Designing a minibinder for a bacterial SRPBCC family protein

The target is a bacterial SRPBCC family protein, or possibly one domain of it: MTEISRSIEISAPTDKVWSHIDPKNWTQIFHSIQRVNGYSSGKPGIGTQATVVAGVNEESAIKYNIEITEFQEKQKIEYKRFGGPLTGRGMIRLRPLQKGTLLTRTSYYDDDLSEETIQALSEGMENDNEKIKTTIESKNKK

We start from this 64-residue minibinder: MTEEERERSERAILRYNAAMLIAEGKKRGNPREVAERLLRYLEEEVPPSLREEAKEFVRKLLES

Predicted structure:
Amino acid sequence: MTEISRSIEISAPTDKVWSHIDPKNWTQIFHSIQRVNGYSSGKPGIGTQATVVAGVNEESAIKYNIEITEFQEKQKIEYKRFGGPLTGRGMIRLRPLQKGTLLTRTSYYDDDLSEETIQALSEGMENDNEKIKTTIESKNKK
Amino acid sequence: MTEEERERSERAILRYNAAMLIAEGKKRGNPREVAERLLRYLEEEVPPSLREEAKEFVRKLLES
Repeated sequence: MTEISRSIEISAPTDKVWSHIDPKNWTQIFHSIQRVNGYSSGKPGIGTQATVVAGVNEESAIKYNIEITEFQEKQKIEYKRFGGPLTGRGMIRLRPLQKGTLLTRTSYYDDDLSEETIQALSEGMENDNEKIKTTIESKNKK
Repeated sequence: MTEEERERSERAILRYNAAMLIAEGKKRGNPREVAERLLRYLEEEVPPSLREEAKEFVRKLLES
């Protein structure tokens, strides 16, 4: 089992950040997600499922499923990953700050991962956090 | 976005995808076939500035 966690400060109100972390919006805020299909409900909550297609193109795309296992509106989404490589769980947590929101993402992997894999996953998480920040901040300026 | 930020982002995406695909291959018992496909992709589709570095990383993943 491996745990990787990264945080980033986003200059936007928590409500604004929260509206973007719904799985249906993940293609807009993560670099590697191509599509999110099979969304089981229009409003997210415990039991909501989706299929994620990730990769740089269709030929190297990876598919996995998620199911929301904990949902605390404007505070936390926790989900399991299954049906693909690197099974485990993910968490997105928001904390209001004086001027913005602290977004923390934590990924739990069931497998013991090599140092190279951990490095790649950690760098990917940081890279995605930057995209989340810039995407939300650009929309908040309006 | 600066050119440095763009290159760093592209490197991270390539490494992430390689890690996921090699992990899948190891579980299925065909990591060398996956690695060969990745190396071909890197040679054909990835800019020269990132190509050799990414290929080296794929080889390290395969050996780990």

Every structure and outcome here is a computer's prediction, and none is a laboratory measurement.

Trial 1. We begin with Leu21Phe, and predicted binding is weaker. Leu21, on the binder's first helix, rests against the target's Ser60 and Ile62. Phenylalanine reaches the same residues, so the contacts do not explain the drop. We keep leucine.

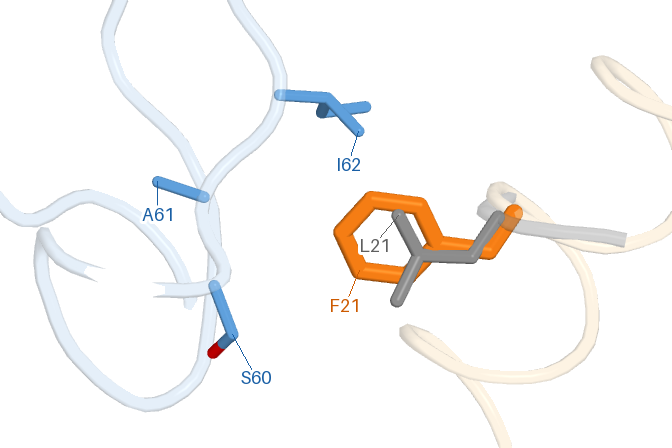
Leu21Phe beside the target's Ser60 and Ile62, with the old side chain in gray, the new one in orange and target residues in blue. Only one of the repeated predictions is pictured each time, with dashes for its possible hydrogen bonds; only those that persist from model to model count as bonds in the text.

Trial 2. With Asn17Gln, also on the first helix, predicted binding is much stronger. Asparagine only touches Gly55 in a target loop. Glutamine keeps that contact and hydrogen-bonds to the backbone of Val56 and Ser60, presumably because its extra carbon brings the amide within reach. Other contacts shift too, with the binder's Glu10 now meeting the target's Val56. This design becomes the template, our best so far and the base for further replacements.

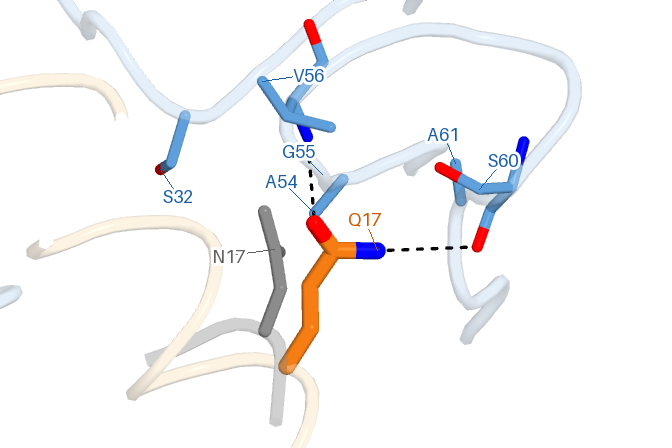
Asn17Gln with the target's Gly55, Val56 and Ser60.

Trial 3. Arg15Leu makes a far poorer predicted binder. Arg15, on the first helix, forms a salt bridge with Glu123 on a target helix, whereas leucine is uncharged and just grazes the target's Ala120. The binder's Arg11 takes up a bridge to Glu123, but that apparently cannot make good the loss. Arginine stays.

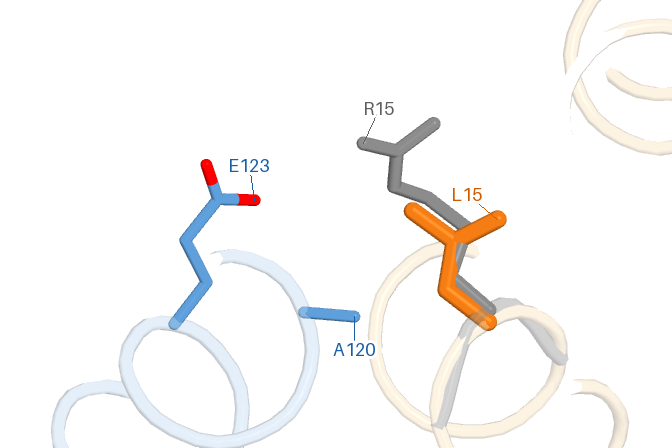
Arg15Leu with the target's Ala120 and Glu123.

Trial 4. Next is Glu24Trp, and computed binding goes down. Further along the same helix, Glu24 lies against the target's Pro85 and hydrogen-bonds to the backbone of Leu86. Tryptophan keeps the proline contact but loses the bond, which its large ring seems unable to compensate for. The template is unchanged.

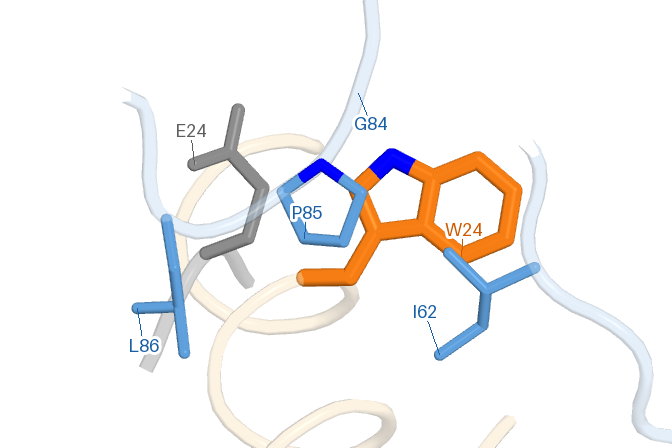
Glu24Trp with the target's Pro85 and Leu86.

Trial 5. For Glu10Ile, predicted binding is much weaker. Glu10, early in the first helix, leans on the target's Val56. You might expect isoleucine to suit a valine, yet it makes no lasting contact with the target, perhaps because it is too short. The binder's Ser9 also loses its hydrogen bond to the target's Asn127. We set this one aside.

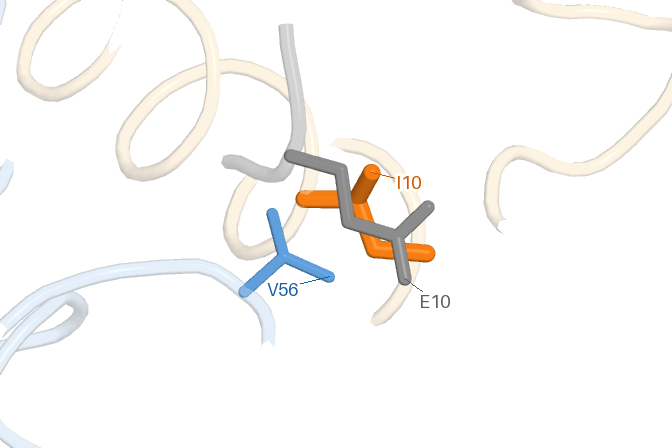
Glu10Ile with the target's Val56.

Trial 6. Glu24Asn sends computed binding sharply down. Like tryptophan, asparagine still touches the target's Pro85 and misses the hydrogen bond to the Leu86 backbone. Being polar is apparently not enough, and this side chain is both shorter than glutamate and uncharged. Glu24 remains.

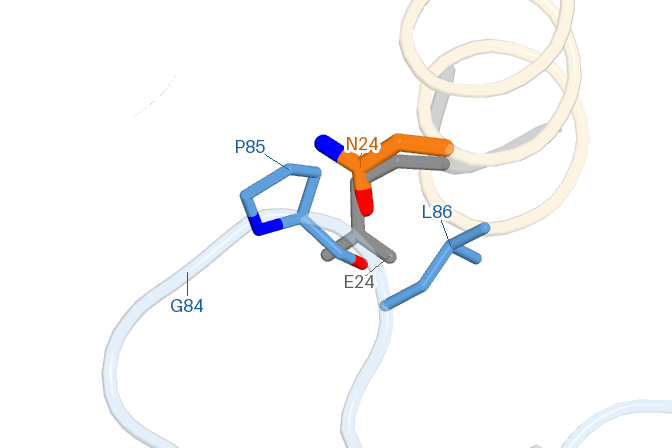
Glu24Asn with the target's Pro85 and Leu86.

Trial 7. Now Met1Thr, which gives a much poorer predicted binder. At the binder's tip, outside the helix, Met1 touches the target's His31, while the shorter threonine finds no regular partner. Further away, the binder's Glu24 and Tyr41 lose their hydrogen bonds to the target's Leu86 and Ser60, so the whole binder may sit differently. We retain methionine.

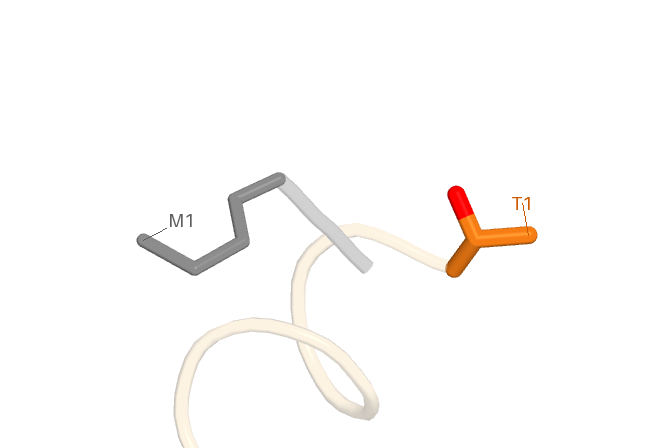
Met1Thr, with the old binder laid onto the new pose and no target residue near enough to draw.

Trial 8. With Arg15Glu, predicted binding is far weaker. The binder can no longer be placed on the target with confidence, so we have no new contacts to read. A likely reason is that a negative charge replaces the salt bridge partner of the target's Glu123, which is itself negative. Again, arginine stays.

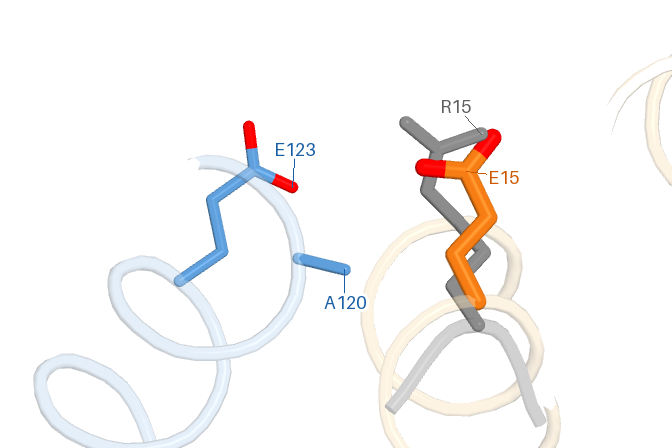
Arg15Glu with the target's Ala120 and Glu123.

Trial 9. Computed binding goes down steeply with Lys27Asn. Lys27, late in the first helix, lies against Asp111 in a target loop and forms a salt bridge with it. Asparagine hydrogen-bonds to the backbone of the target's Pro85 instead. That looks like a poor exchange for a charge pair, and we keep lysine.

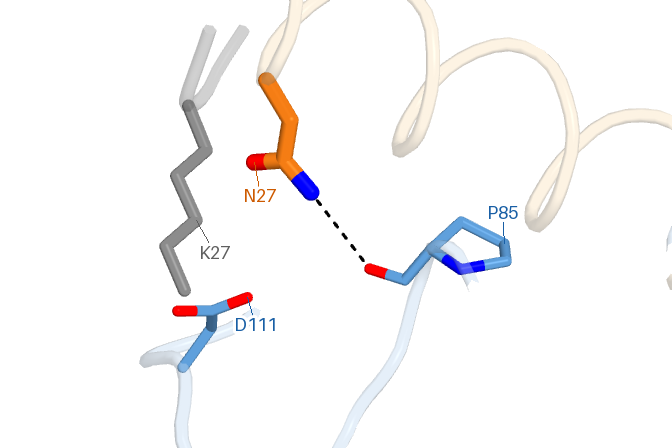
Lys27Asn with the target's Pro85 and Asp111.

Trial 10. Glu24Gln is a far poorer predicted binder. Glutamine has nearly the shape of glutamate and keeps the contact with the target's Pro85, but the Leu86 backbone bond disappears once more. Since length is preserved, this points to the carboxylate, a strong acceptor for a backbone NH. The template stands.

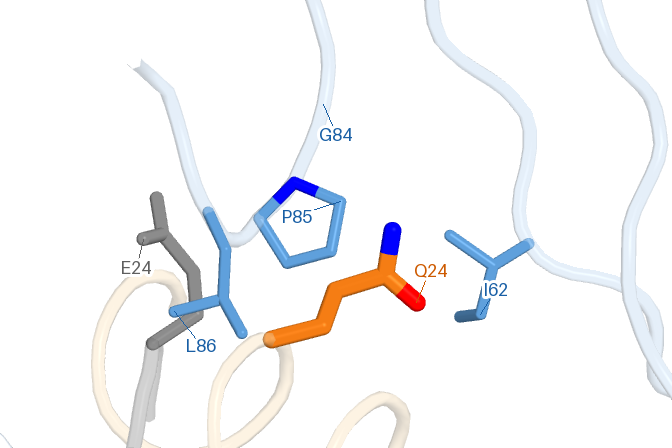
Glu24Gln with the target's Pro85 and Leu86.

Trial 11. We turn to Tyr16Met, and predicted binding is stronger. From the middle of the first helix, tyrosine contacts the target's Ile62, on a strand, and Leu121, on a helix. Methionine gives up Ile62, keeps Leu121 and adds Gly124. Glycine has no side chain, and a slim, flexible methionine may settle into the space it leaves more easily than a ring. This is our new template.

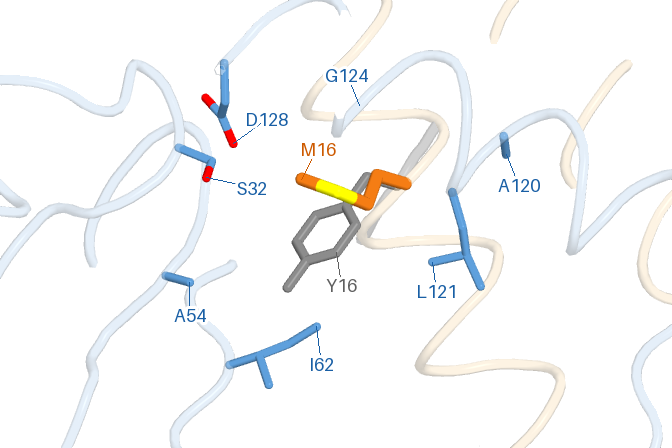
Tyr16Met with the target's Ile62, Leu121 and Gly124.

Trial 12. Glu10Tyr yields a better predicted binder. Both side chains touch the target's Val56, and the binder's Gln17 loses its contact with the target's Gly55, so the contacts alone do not account for the gain. Plausibly, tyrosine has the reach that isoleucine lacks and offers valine more nonpolar surface than glutamate does. Tyr10 joins Met16 and Gln17 in the template.

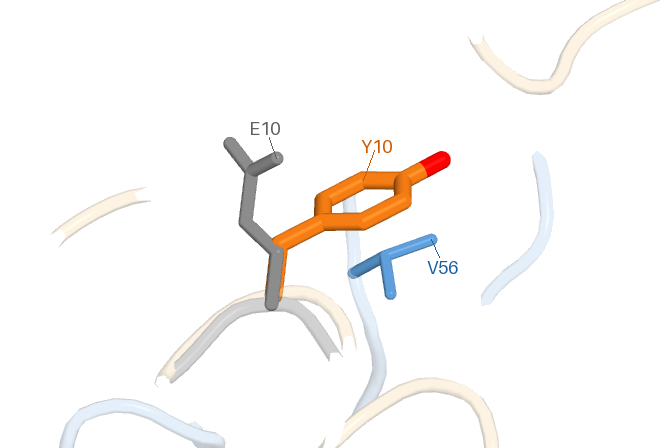
Glu10Tyr with the target's Val56.

Trial 13. Ala12Ile leaves predicted binding about the same. Ala12, on the first helix, touches the target's Asn127, and isoleucine reaches Glu123 as well. There is room for it, but these polar neighbors probably offer little to a greasy side chain. We stay with alanine.

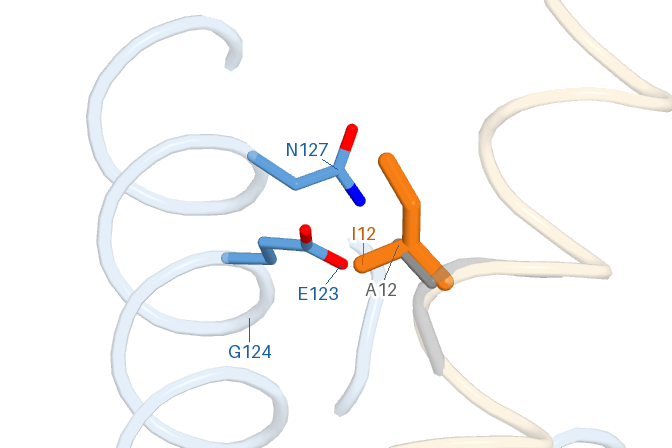
Ala12Ile with the target's Glu123 and Asn127.

Trial 14. With Met20Phe, computed binding goes down. Met20, on the first helix, sits in a hydrophobic patch formed by the target's Ile62, Leu86 and Leu121. Phenylalanine keeps these and adds Pro85 and Tyr109, but the binder's Glu24 loses its hydrogen bond to the Leu86 backbone. The ring may be crowding that loop, and methionine stays.

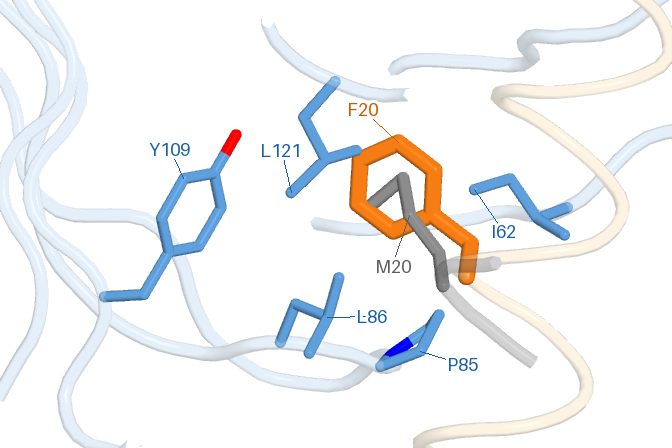
Met20Phe with the target's Ile62, Pro85, Leu86, Tyr109 and Leu121.

Trial 15. Predicted binding is essentially unchanged by Gln17Glu. Glutamate keeps the hydrogen bond to the target's Val56 backbone, loses the one to Ser60 and touches Gly55. Taken with the starting asparagine, this suggests that reaching the loop matters more than being neutral. We keep glutamine.

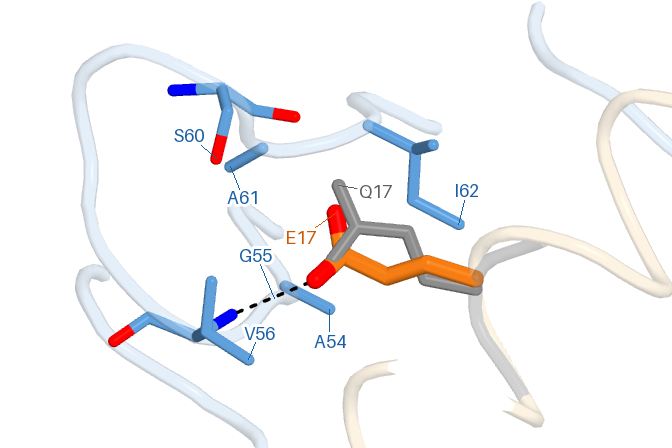
Gln17Glu with the target's Gly55, Val56 and Ser60.

Trial 16. Met20Ile makes a comparable predicted binder. Isoleucine covers the target's Ile62, Leu86 and Leu121 and adds Pro85, while the binder's Ala23 loses touch with Leu86. Unlike phenylalanine, it leaves the Glu24 hydrogen bond intact, which may be why it is tolerated. The template keeps methionine.

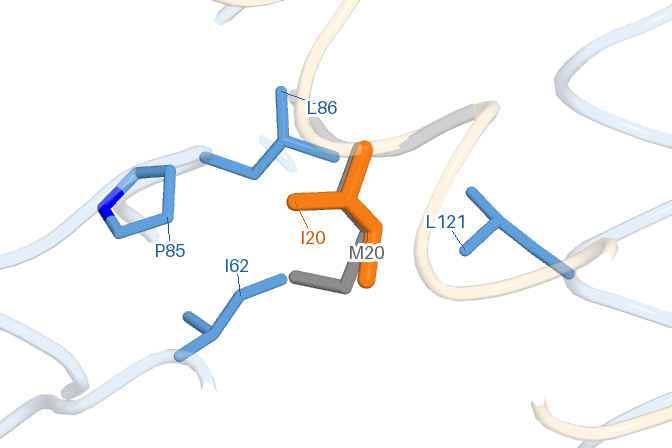
Met20Ile with the target's Ile62, Pro85, Leu86 and Leu121.

The best design overall is Glu10Tyr + Tyr16Met + Asn17Gln. Its predicted binding is much stronger than that of the starting design, and its interface is modelled with confidence.

Here is its sequence: MTEEERERSYRAILRMQAAMLIAEGKKRGNPREVAERLLRYLEEEVPPSLREEAKEFVRKLLES

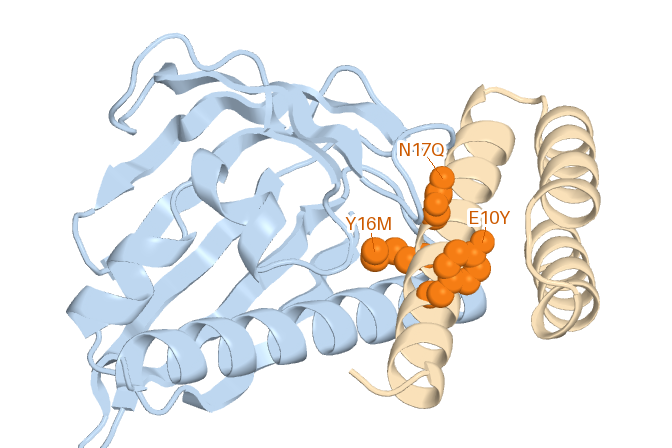
The final complex, with the target in pale blue, the binder in pale orange and the side chains that differ from the start as orange spheres.

So what does this target want? The predictions favor an interface carried by the binder's first helix, with untested support from Tyr41 on the second and from residues near the C-terminus. In the middle, they favor nonpolar side chains without rings: methionine at binder position 16 against the target's Leu121 and Gly124, methionine or isoleucine at 20 in the hydrophobic patch, and leucine at 21 against Ile62. Facing the target's Val56 loop, they favor tyrosine at 10, and glutamine or glutamate at 17 to reach the backbone.

Around these, the predictions favor keeping the binder's Arg15 for the target's Glu123, Lys27 for Asp111, Glu24 for the Leu86 backbone and Met1 for His31. They argue against removing those charges, shortening the side chain at 1, 10 or 17, or putting phenylalanine at 20 or 21. Extra contact, as at 12 and 20, need not bring stronger predicted binding, least of all when it comes at the cost of a hydrogen bond.